Engineer: The target is a DUF3211 domain-containing protein from Sulfolobaceae.

Target sequence: MSEVLNYTLQEIQEGKYKIETDEENLELILHPVLLKVFKKDDKYSFVVQNIISVNTDKPRFGPLCSSNTLNSRPAKIRKIEVLNEPKIVLKIDEKIFNIIIKVTNISIYPDYRDSFGSPCVMVSTVVLY

Starting minibinder: NEKTIVDYIEADSVDELEDVKEEIEEELGDYLDEEEIEKIIETIRFILEKGESISVYIQPEGL

Structure prediction before any mutation:
Amino acid sequence: MSEVLNYTLQEIQEGKYKIETDEENLELILHPVLLKVFKKDDKYSFVVQNIISVNTDKPRFGPLCSSNTLNSRPAKIRKIEVLNEPKIVLKIDEKIFNIIIKVTNISIYPDYRDSFGSPCVMVSTVVLY
Amino acid sequence: NEKTIVDYIEADSVDELEDVKEEIEEELGDYLDEEEIEKIIETIRFILEKGESISVYIQPEGL
Repeated sequence: MSEVLNYTLQEIQEGKYKIETDEENLELILHPVLLKVFKKDDKYSFVVQNIISVNTDKPRFGPLCSSNTLNSRPAKIRKIEVLNEPKIVLKIDEKIFNIIIKVTNISIYPDYRDSFGSPCVMVSTVVLY
Repeated sequence: NEKTIVDYIEADSVDELEDVKEEIEEELGDYLDEEEIEKIIETIRFILEKGESISVYIQPEGL
């Protein structure tokens, strides 16, 4: 049986990453949004949407980001430095949950640019608790 | 199951929030309910009020 739960947010920590590529260096901030919590078969599920901010040290303009961007060739990432790990702390019926948002993939598409001169970026995550 | 729903959103001003919300409702409304969209918009508002910009692919997850 699946049941949507009420909760109290206690803390949200954004993720912050410095990423070196062969073309440019990026700062990426990941803001997790907890959309819904539900329980099924005595197991909790946390629905999270991430919001991304990206800054580059070499801003330049190009074709705008779109779904077509995802078909282009991603940049080679040389190094990722994790400055902060994203997490959510919440309370359900007096129990505290520390939810880790683990980044599993970062893809950077330097041939396409946002309106601010940064490359288009896609981030994949998994939720751990 | 290979079908990924992705919408790309960017903004640098709270003045854009109504347009951002309308786009999310239009493109992702079959996958996100009104409460979920409001939570996304409130987070974007918070980010923009701090002077940051956003540049993100929104992909409904956990469905």

Analyst: All structures and outcomes here are computed, with no experimental test behind them.

Engineer: What do the binder changes S55A and E61Q do?

Analyst: They are predicted to impair binding. In the binder's second strand, S55 hydrogen-bonds to target D114 and pairs backbones with target I52; alanine keeps only packing against D114. Loop residue 61 goes from grazing target V48 to resting on it. The lost bonds may explain the decline.

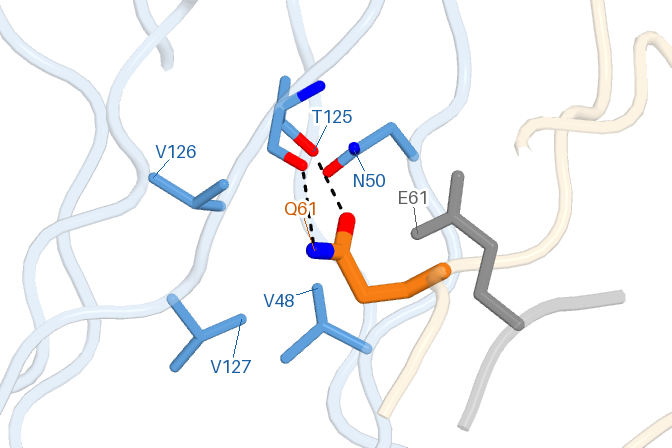
Binder change E61Q near target V48 and T125, with the old side chain gray, the new one orange and target residues blue. Only one of the repeated predictions is pictured each time, with dashes for its possible hydrogen bonds; the text follows the consensus of the predictions, so the two can differ.

Engineer: And S53K with Q59T?

Analyst: Predicted binding is improved, making this the running best. Loop residue K53 keeps its backbone bond to target S53 and contact with F116, and adds a hydrogen bond to target S118. T59 loses the backbone bond to target Q49. Either change could be responsible.

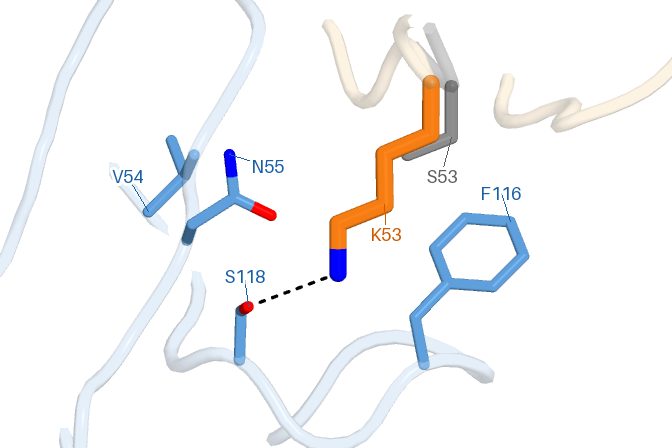
S53K beside target F116 and S118.

Engineer: What about E10N and I40V?

Analyst: The modelled interaction gets weaker. In the first strand, E10 hydrogen-bonds to target S115; the shorter asparagine only touches F116. Helix residue 40 trades target L35 for Q49. Those losses may outweigh removing a negative charge near target D114.

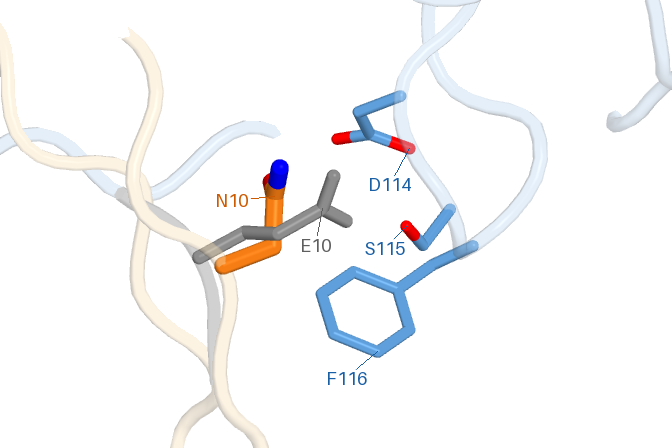
E10N beside target D114, S115 and F116.

Engineer: How does I47R with E52L fare?

Analyst: It is far inferior by the score. Helix residue I47 lay against target H31 and I51, and loop residue E52 hydrogen-bonded to H31. The variant cannot be placed reliably, so its contacts are unknown.

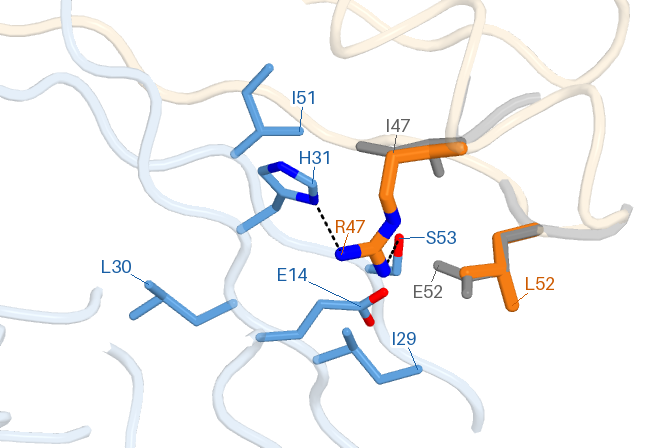
I47R and E52L near target I29, H31 and I51.

Engineer: And E52F alone?

Analyst: Predicted binding is greatly reduced. The ring lies against target I29 but cannot replace glutamate's hydrogen bond to H31, and binder Y57 switches backbone partners from target S66 to V121. This suggests position 52 needs its polar partner more than a hydrophobic contact.

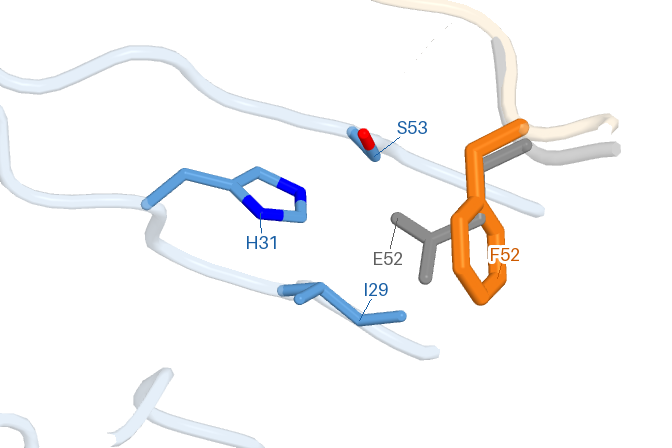
E52F among target I29, H31 and S53.

Engineer: What comes of I47V and K53V?

Analyst: The modelled interaction gets much stronger, and both enter the running best. V47 keeps target H31, while binder T43 takes over contact with I51. V53 retains target S53 and F116 but gives up the S118 bond, so that bond appears dispensable. Binder E52 gains contact with target S53, and S55 gains a bond to D114. Valine may favor an extended backbone at 53, though neither change is isolated.

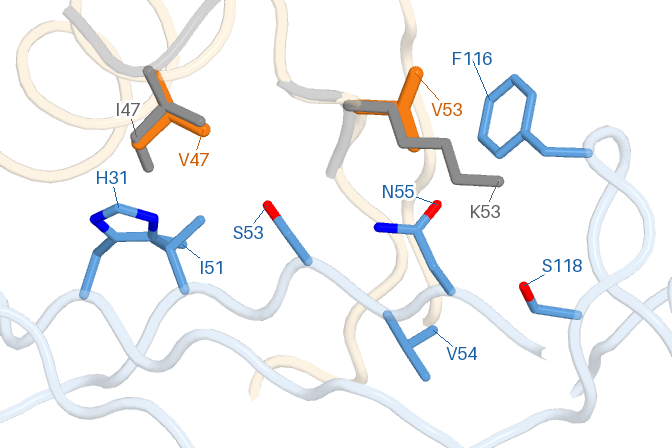
K53V and I47V near target H31, I51 and F116.

Engineer: What does a step with E2D and L32F give?

Analyst: It is predicted to impair binding. Both sit in loops, and position 2 has no lasting target contact either way. F32 meets target L35 more fully than leucine did, but binder T43 loses I51 and T59 loses a backbone bond to Q49, perhaps reflecting a shifted fit.

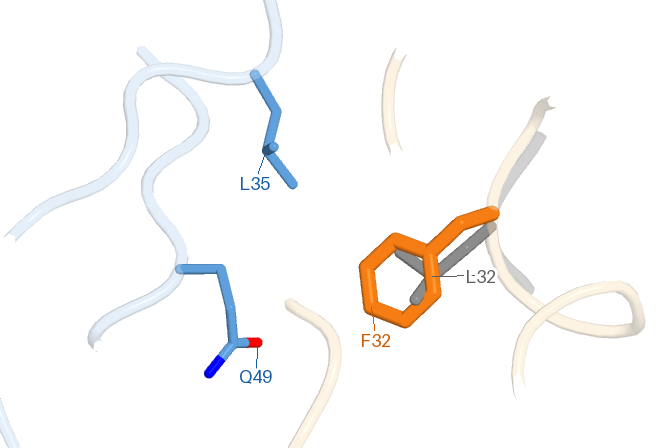
L32F near target L35 and Q49.

Engineer: And V47Q with V56Q?

Analyst: Predicted binding is sharply reduced. Q47 touches target I51 as well as H31, and strand residue Q56 keeps I51 and I52 while adding bonds to the target's N50 and I52 backbone. However, binder E52 loses its bonds to target H31 and S53 and approaches the like-charged E14. The longer side chains may displace it.

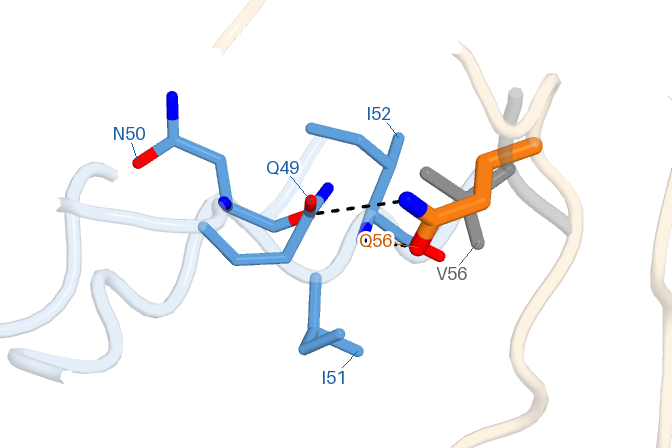
V56Q beside target N50, I51 and I52.

Engineer: How about Y57F and I58L in the second strand?

Analyst: Predicted binding is essentially unchanged, so the running best stays. F57 loses the bond to the target's S66 backbone but still covers L70, V121 and M122, adding T69 and C120. Residue 58 stays against target Q49. The tyrosine hydroxyl seems optional.

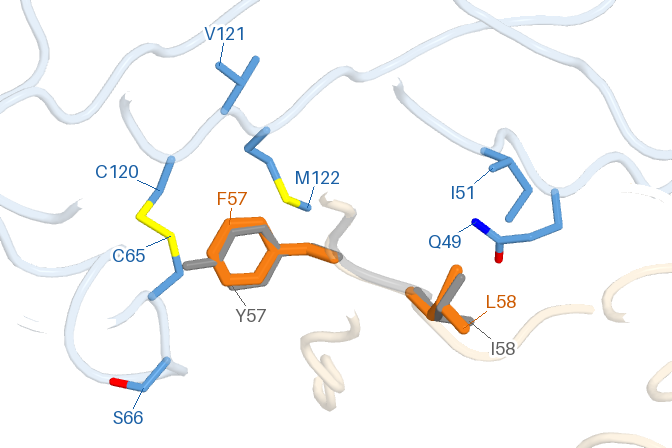
Y57F and I58L near target Q49, S66, V121 and M122.

Engineer: And S55A with Y57S?

Analyst: The modelled interaction gets much weaker. A55 keeps backbone pairing with target I52 but loses the D114 bond. S57 only brushes target Q49 and M122, abandoning the largely hydrophobic patch under the ring. Both losses plausibly contribute.

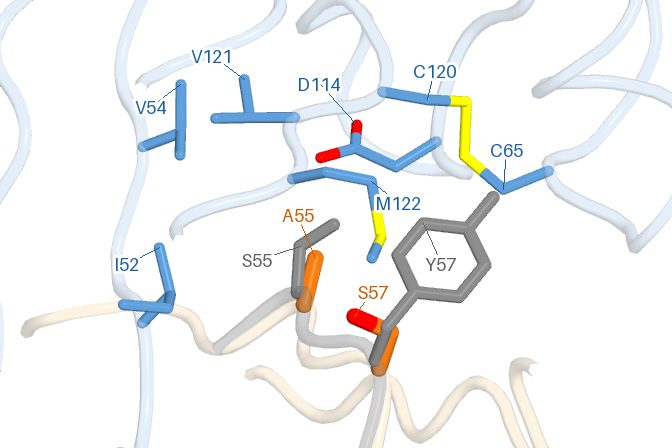
Y57S and S55A near target I52, D114, V121 and M122.

Engineer: What does T59N do?

Analyst: It leaves predicted binding about level and is not kept. Both residues bond to target Q49 through their backbone, which probably makes the side chain secondary.

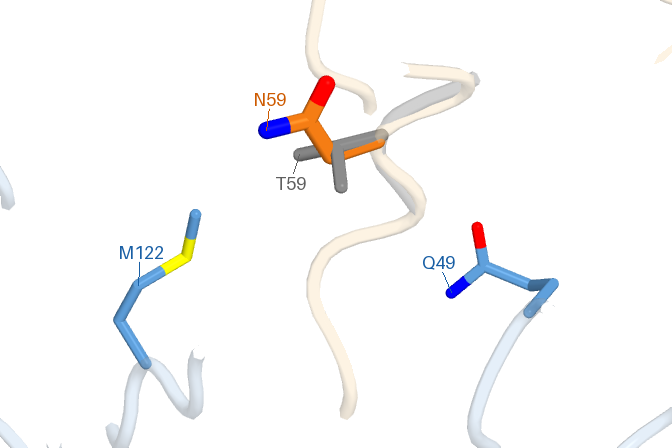
T59N near target Q49 and M122.

Engineer: And Y57V with I58F?

Analyst: That pair is inferior by the score. V57 keeps only target M122, F58 remains against Q49, and binder S55 loses D114. Valine is hydrophobic but probably too small to span the ring's patch.

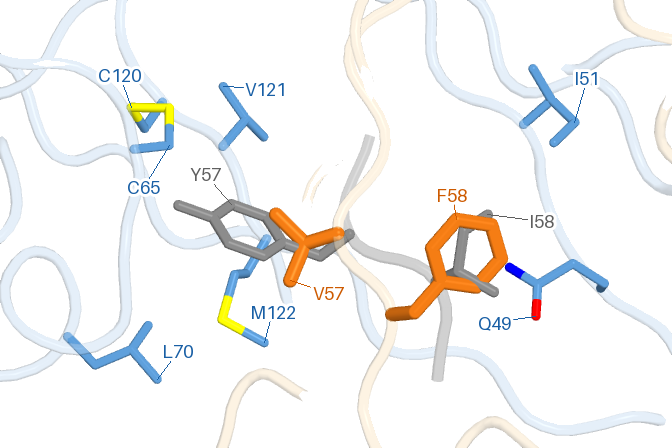
Y57V and I58F near target Q49, L70 and M122.

Engineer: What happens with E52K and S55D?

Analyst: They are predicted to impair binding severely. No dependable arrangement emerges, so any explanation is tentative. K52 reverses the charge of the residue that bonded to target H31 and S53, while aspartate at 55 could repel target D114.

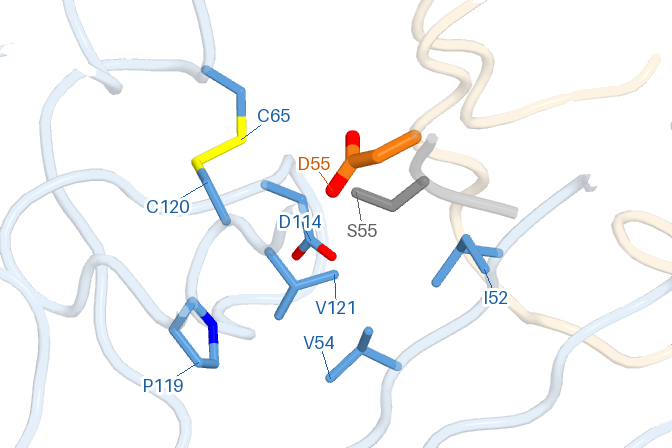
S55D near target I52 and D114.

Engineer: And V56T?

Analyst: Predicted binding is improved, giving a new running best. Threonine still sits against target I51 and I52 and adds a hydrogen bond to the I52 backbone, although binder T43 loses I51. Glutamine also made that bond in a much poorer variant, so the benefit may depend on keeping valine's compact, branched shape.

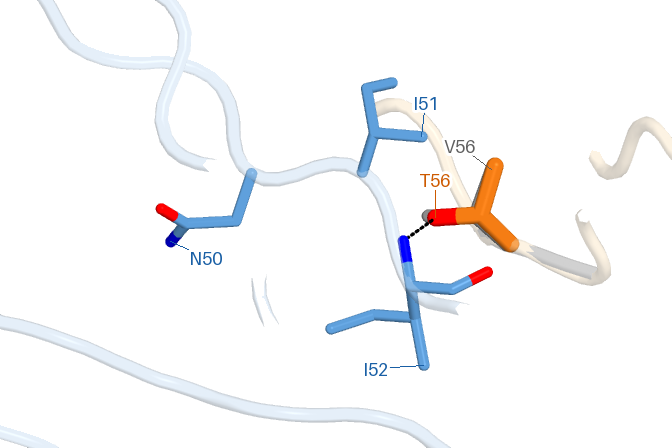
V56T beside target N50, I51 and I52.

Engineer: What about Y8F and I54V?

Analyst: The modelled interaction is about as strong, and neither is carried forward. Both strand residues keep their target partners, C65 for position 8 and I51 for 54. F8 adds target D114, while binder E52 loses its bond to target S53. The trimmed hydroxyl and methyl groups seem to matter little.

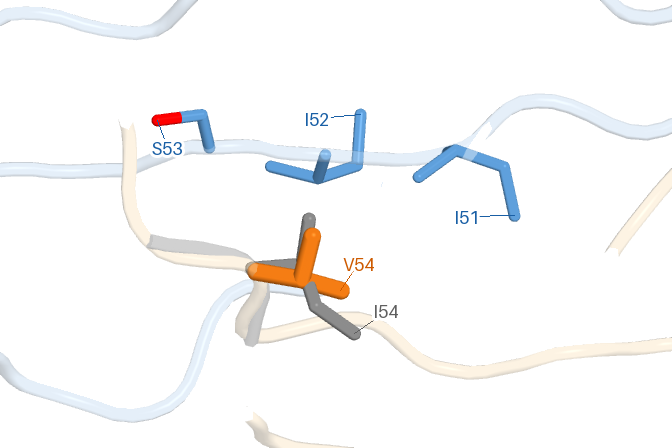
I54V beside target I51, I52 and S53.

Engineer: And K39M with Y57S?

Analyst: Predicted binding is reduced. Helix residue M39 stays against target L35 but lacks lysine's hydrogen bonds to Y7 and the L35 backbone. S57 keeps target M122 and its backbone bond to Q49, yet loses S66, L70 and V121. Either loss could account for the decline.

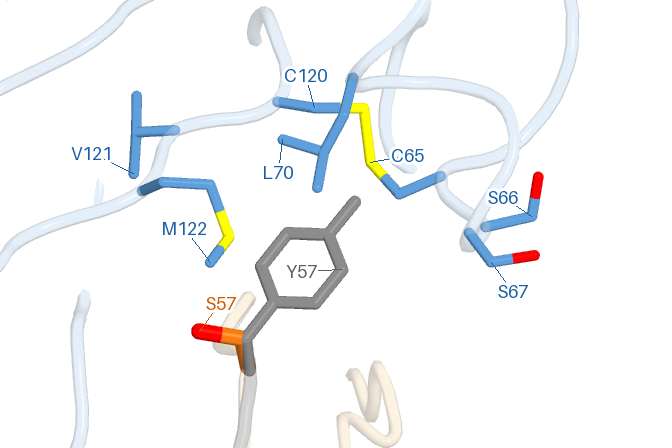
Y57S near target S66, L70, V121 and M122.

Engineer: Which design is best overall?

Analyst: The one carrying I47V, S53V, V56T and Q59T. It is far superior to the start by the score, and its interface is predicted with confidence.

Final sequence: NEKTIVDYIEADSVDELEDVKEEIEEELGDYLDEEEIEKIIETIRFVLEKGEVISTYITPEGL

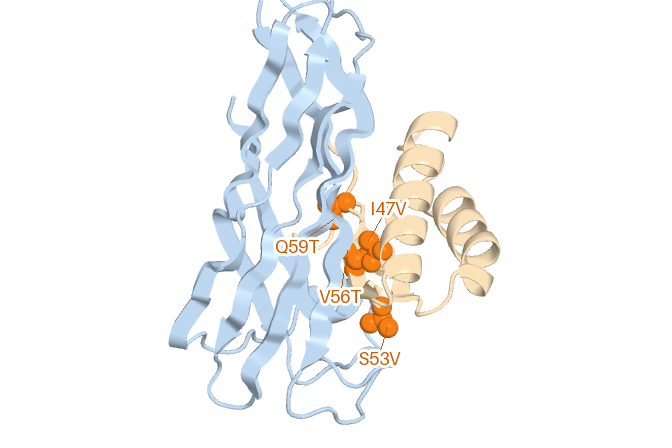
The whole final complex, with the target pale blue, the binder pale orange and side chains that differ from the start as orange spheres.

Engineer: What does this target want from a binder?

Analyst: The predictions favor a strand laid along target residues 49 to 53, with serine at binder position 55 for target D114, compact threonine at 56 for I51 and I52, and an aromatic ring at 57 over L70, V121 and M122. Just before that strand, they favor glutamate at 52 for target H31 and S53, and valine at 53 together with valine at helix position 47. Binder E10 and K39 seem worth keeping for their bonds to target S115 and Y7. Positions 8, 54, 58 and 59 tolerate conservative changes.

The predictions argue most directly against replacing binder E52 with a hydrophobic ring. With less certainty, because these changes came in pairs, they also disfavor lysine or leucine at 52, small residues at 57, alanine or aspartate at 55, and long polar side chains at 47 and 56.